# Recognizing a charged, loop-rich surface on a DUF371 protein

A polar protein surface is already well served by water. A binder must replace that water with suitably placed charges and hydrogen bonds, while finding enough nonpolar surface to rest against. Here the target is a DUF371 domain-containing protein from Euryarchaeota, and the site is a patch of loops and strands where acidic and basic side chains lie close together. The binder is a 63-residue miniprotein that presents two helices.

Target sequence: MIIIKAYGDPNIRATHKTTIEITKDDHLTERGDCILGIRADRGLKDIKNFLDSHKGKKLIVEFTVDDLSDRVTGYLDPRLSFLDERDIVIRKSSYICKRTLMINADKSAAEIDRSIVRKLREEKELIVRINSV

Starting binder sequence: SKAEAEYYWQLYQKANRQIDAFYKRYGSGGGYTPEQTAEFNRIYKDNDEAFVKYKEADKAARQ

All structures and effects on binding are computed rather than measured, resting on a structure prediction model's assessment of the interface. Each round makes substitutions in the parent, the best binder so far, and is judged against it.

## Round 1: W9Y and Y23W

It would seem that W9Y and Y23W together raise predicted affinity. Both lie in helix 1. Y9 rests against target R31 as tryptophan did, while W23 keeps the contact with target T18 and extends it to K17. The broader ring may cover more of that loop, although neither substitution is tested alone. Both pass into the new parent.

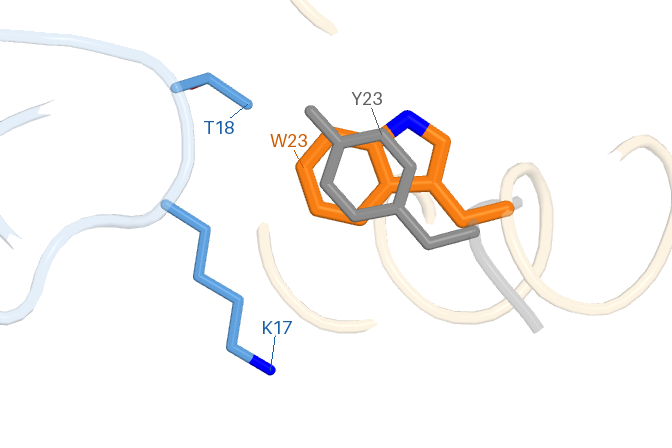
Y23W beside target K17 and T18, with the old side chain gray, the new one orange and target residues blue. Only one of the repeated predictions is pictured each time, with dashes for its possible hydrogen bonds; the text goes by what most predictions agree on, which may be fewer bonds.

## Round 2: W23Y, D48A and K55Y

For W23Y, D48A and K55Y, the computed effect on binding is unfavorable. Y23 trades packing against target K17 for a hydrogen bond to its backbone. In helix 2, A48 loses the salt bridges to target R91 and R99. Y55 hydrogen-bonds to target D25 and H27 but gives up lysine's salt bridges to E21, D25 and D87. Lost charge pairing is a plausible cause, and the parent stands.

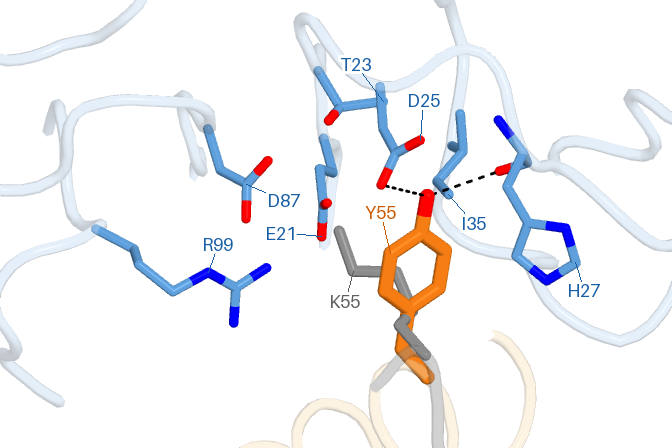
K55Y near target E21, D25, H27 and D87.

## Round 3: Y12L

The model suggests that Y12L leaves affinity far lower. In helix 1, Y12 lies against target H16 and D33 and hydrogen-bonds to both. Leucine only grazes target R31, and binder N16 also loses its hydrogen bond to target H16. A short, branched side chain apparently cannot replace the flat ring, so Y12 stays.

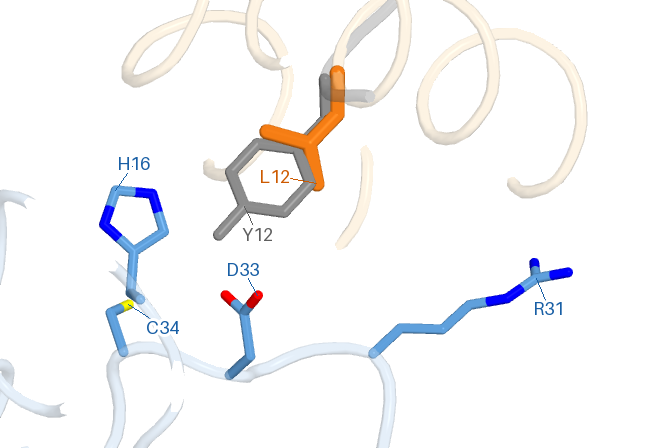
Y12L among target H16, R31, D33 and C34.

## Round 4: K55A

K55A appears to lower predicted affinity sharply. Lysine reaches the acidic cluster of target E21, D25 and D87, whereas alanine makes no lasting contact. Binder K59 picks up a salt bridge to target D25, evidently too little to compensate. This single substitution points to position 55 as an anchor, and the parent is kept.

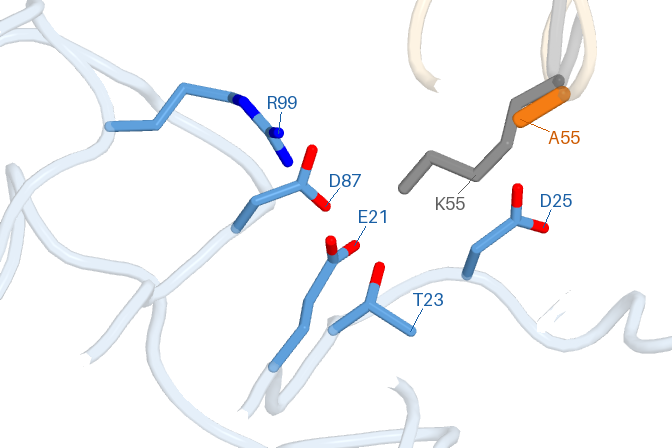
K55A beside target E21, D25 and D87.

## Round 5: Y9D, K45E and K55N

The prediction for Y9D, K45E and K55N is strongly unfavorable. D9 forms a salt bridge with target R31, but binder E6 loses its own. E45 lies against target Y95 just as lysine did. N55 offers the acidic cluster only a hydrogen bond to D25, a loss that echoes round 4, though the other substitutions may contribute. None is retained.

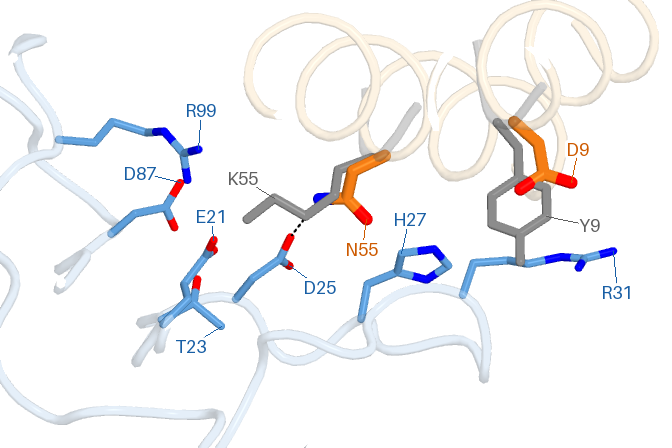
K55N and Y9D with target E21, D25, R31 and D87.

## Round 6: D20S, F51Y and D58P

The model puts affinity much lower with D20S, F51Y and D58P. S20 reduces a salt bridge with target K17 to a hydrogen bond. Y51 still meets target G32 and C34 but loses the nonpolar I35. P58 removes a marginal contact with target H27 and T29 and, lacking a backbone NH, may distort helix 2. The causes cannot be separated, and the parent stands.

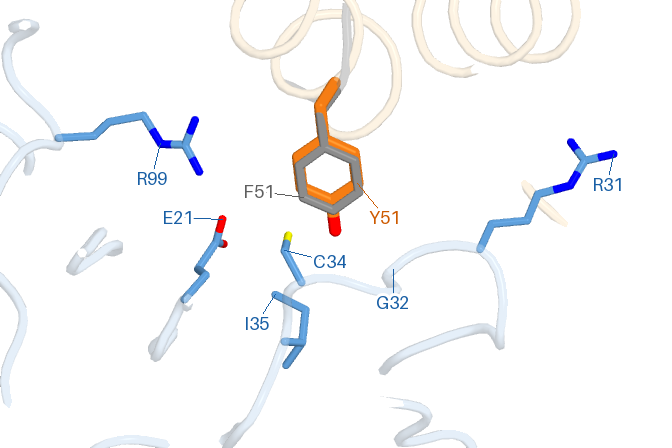
F51Y beside target G32, C34 and I35.

## Round 7: E6D, N47L and D58E

E6D, N47L and D58E seem to leave predicted affinity about where it was. The shorter D6 still pairs with target R31. L47 forfeits a hydrogen bond to target H16, while the longer E58 gains one to target H27 and settles against T29. These changes may be individually small or may cancel. The parent is unchanged.

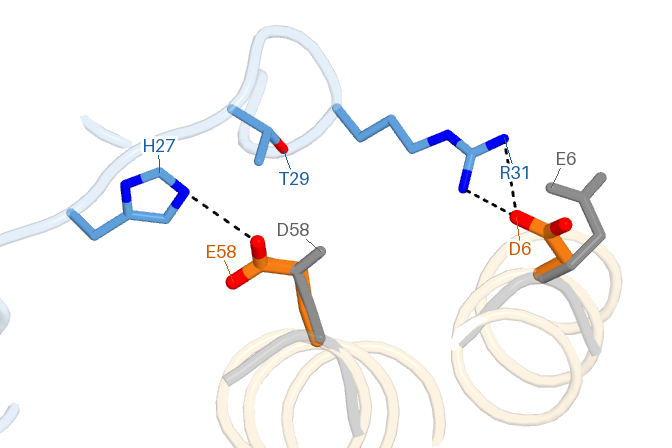
D58E and E6D with target H27, T29 and R31.

## Round 8: Y54H

Y54H has essentially no effect on computed binding. In helix 2, tyrosine hydrogen-bonds to target T29 and leans on R31, whereas the smaller histidine only brushes R31. These contacts therefore seem to contribute little. With nothing gained, Y54 remains.

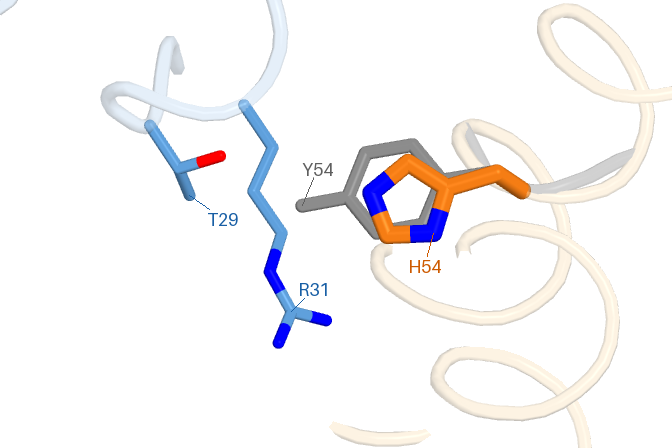
Y54H beside target T29 and R31.

## Round 9: E6R, Y12L and K55Y

The model suggests far weaker binding with E6R, Y12L and K55Y. It cannot place this variant reliably, so no new contacts can be described. The set repeats the costly Y12L, removes the charge facing the acidic cluster and puts a cation where E6 paired with target R31. It is discarded.

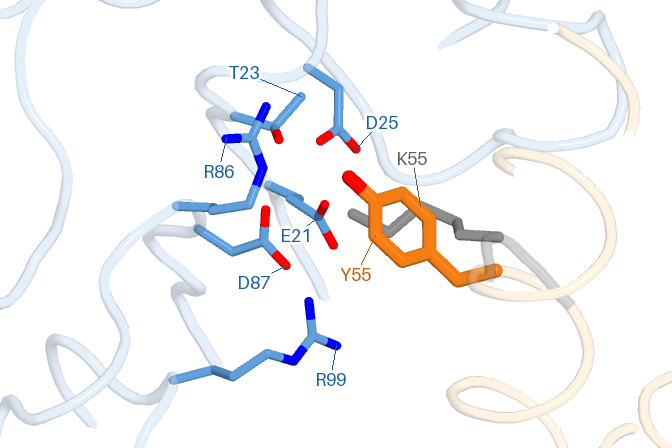
K55Y, with the variant laid onto the parent's pose, near target E21, D25 and D87.

## Round 10: Y9P and K45E

Y9P and K45E appear to reduce predicted affinity greatly. P9 still touches target R31, and E45 still touches target Y95, so the contacts offer little explanation. Proline may strain helix 1, or the charge reversal, also present in round 5, may be costly. Neither is kept.

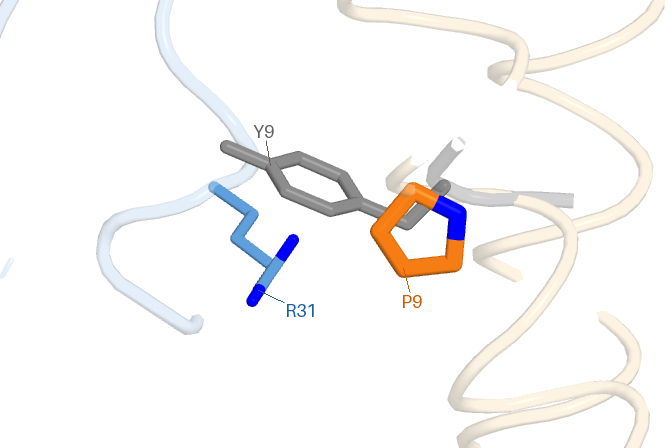
Y9P beside target R31.

## Round 11: Y12F and D20H

The computed verdict on Y12F and D20H is strongly unfavorable. F12 preserves packing against target H16 and D33 but has no hydroxyl to hydrogen-bond with them. H20 loses the salt bridge to target K17 and scarcely reaches it. Either polar loss could matter, and the parent stands.

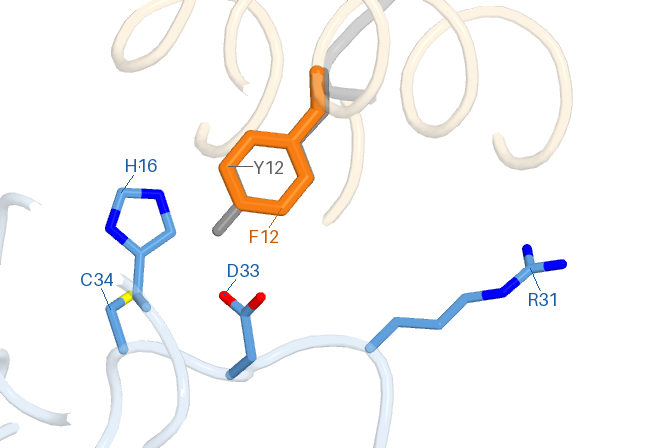
Y12F among target H16, R31, D33 and C34.

## Round 12: V52K

The model suggests that V52K lowers affinity. Valine in helix 2 rests against target R99. Lysine gives up this contact and brings a positive charge near target K98, so lost packing and repulsion probably both contribute. V52 stays.

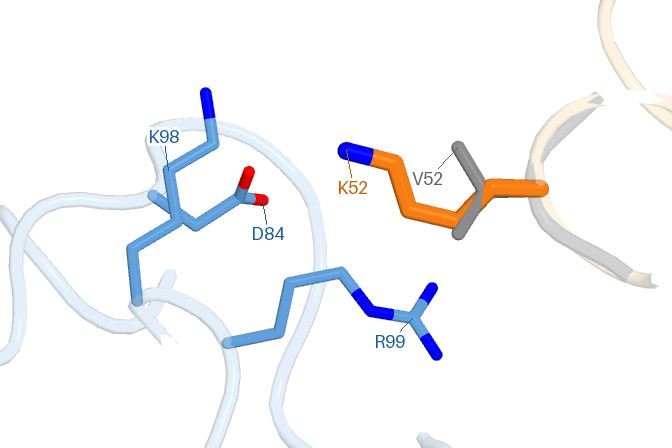
V52K near target D84, K98 and R99.

## Round 13: F40L

It would seem that F40L leaves predicted affinity higher. Phenylalanine in helix 2 lies against target S93, whereas leucine makes no persistent target contact here. The contacts do not explain the gain, though a smaller side chain might let the helix settle more comfortably. L40 enters the parent.

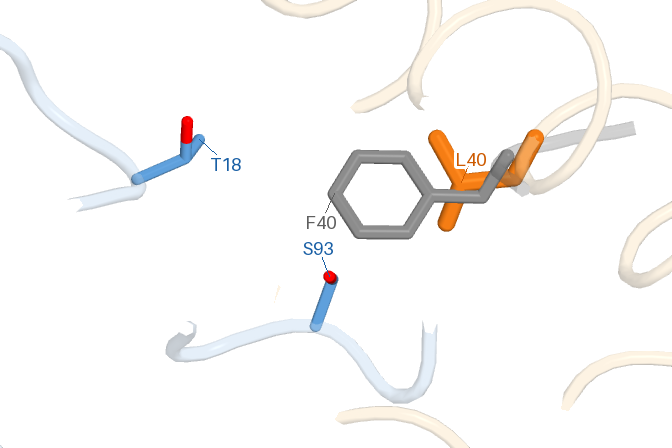
F40L beside target T18 and S93.

## Round 14: D48Y

D48Y is predicted to be highly unfavorable for binding. Tyrosine spreads across target R91, Y95, C97 and R99, but sacrifices aspartate's salt bridges to R91 and R99. Between these arginines, complementary charge appears to be worth more than added surface, which is consistent with round 2. D48 is retained.

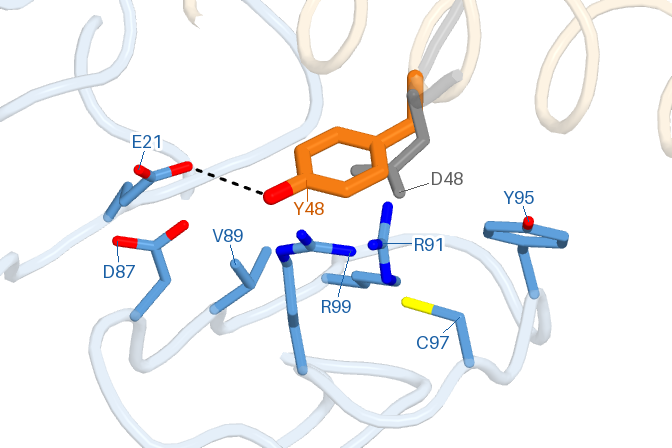
D48Y among target R91, Y95, C97 and R99.

## Round 15: K55R

The model leaves affinity roughly unchanged with K55R. Arginine preserves the salt bridges to target E21, D25 and D87 and adds a hydrogen bond to T23. Like lysine, it sits near the positive charge of target R99. Either long cation seems to serve, and the parent keeps K55.

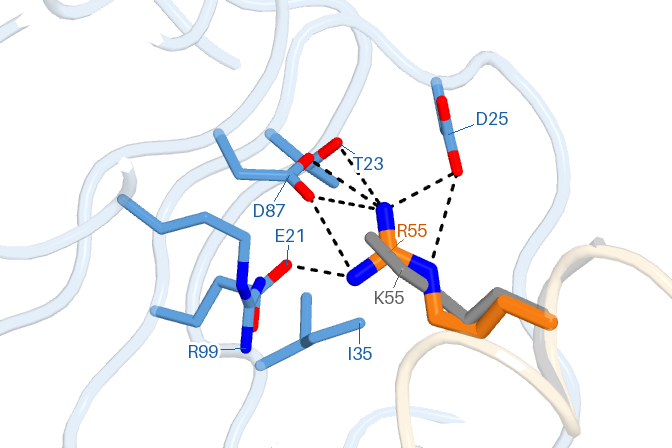
K55R with target E21, T23, D25, D87 and R99.

## Round 16: W23F, Y44D and K55R

W23F, Y44D and K55R together appear to raise predicted affinity. F23 maintains packing against target K17 and T18, and R55 behaves as in round 15. In helix 2, Y44 lay against target T18, S93 and Y95. D44 still touches S93 and Y95, but now hydrogen-bonds to T18 and S93 and forms a salt bridge with R91. Elsewhere, the backbone of binder loop residue S28 hydrogen-bonds to target K92, and binder L40 meets S93.

Since K55R alone was neutral, the new polar network around D44 is an attractive explanation, but it is not isolated. All three substitutions are carried forward.

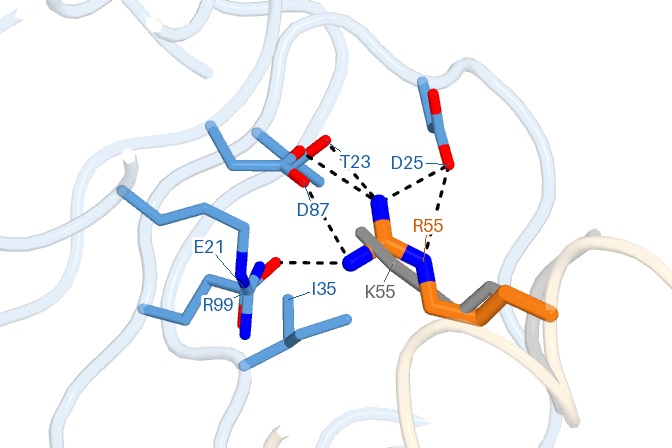
K55R beside target E21, T23, D25, D87 and R99.

## Round 17: L40P, Y54W and R55V

For L40P, Y54W and R55V, the modelled effect on binding is unfavorable. P40 largely withdraws from target S93. W54 keeps contact with target R31 and reaches G32, but loses the hydrogen bond to T29. V55 abandons the salt bridges to the acidic cluster, which earlier rounds make the likeliest cause. The parent stands.

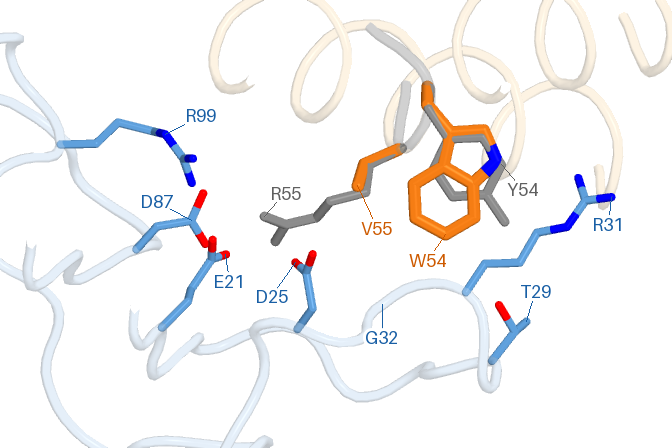
R55V and Y54W with target E21, D25, T29, R31, G32 and D87.

## Round 18: E6D, Y9F and Y12F

The model suggests that E6D, Y9F and Y12F leave affinity about where it was. D6 and F9 preserve the contacts with target R31. F12 loses the hydrogen bond to target D33 but still lies against H16 and D33. The ring thus seems more important than its hydroxyl. This casts suspicion on D20H in round 11, although the parents differ. None of the three is adopted.

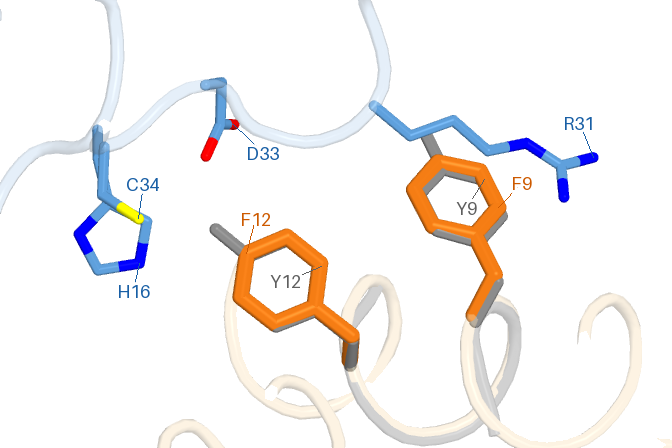
Y12F and Y9F with target H16, R31, D33 and C34.

## The resulting binder

The best design is that of round 16, which differs from the start by W9Y, Y23F, F40L, Y44D and K55R. Its predicted binding is far better than the starting binder's, and its interface is modelled with confidence.

Final binder sequence: SKAEAEYYYQLYQKANRQIDAFFKRYGSGGGYTPEQTAELNRIDKDNDEAFVKYREADKAARQ

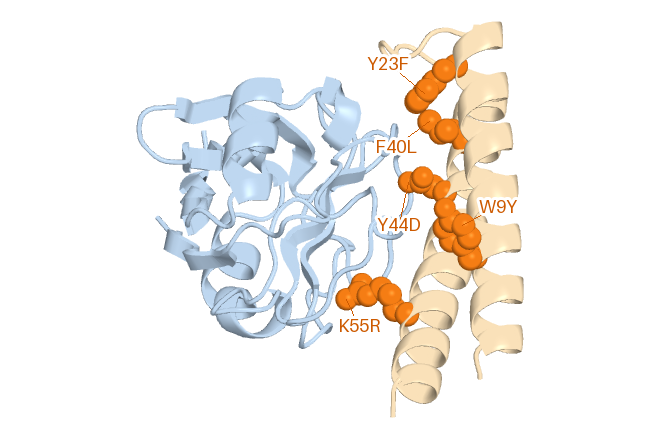
The whole final complex, with the target pale blue, the binder pale orange and side chains that differ from the start as orange spheres.

## What this target asks of a binder

The predictions favor matched charges along helix 2: lysine or arginine at position 55 for target E21, D25 and D87, and aspartate at 48 for target R91 and R99. In helix 1, they favor an aromatic ring at 12 against target H16 and D33. Single substitutions support each of these anchors, and also favor valine over lysine at 52 and leucine over phenylalanine at 40.

Evidence from combined substitutions is less certain. It favors aspartates at 44 and 20, facing target R91 and K17, and aromatic rings at 9, 23 and 51. Position 54 tolerates histidine, and either acid seems acceptable at 6.

The predictions argue against removing the charge at 48 or 55, replacing the ring at 12 with leucine, or placing a cation at 52 near target K98. Helical prolines also warrant caution, since every variant containing one fares worse, though always alongside other substitutions.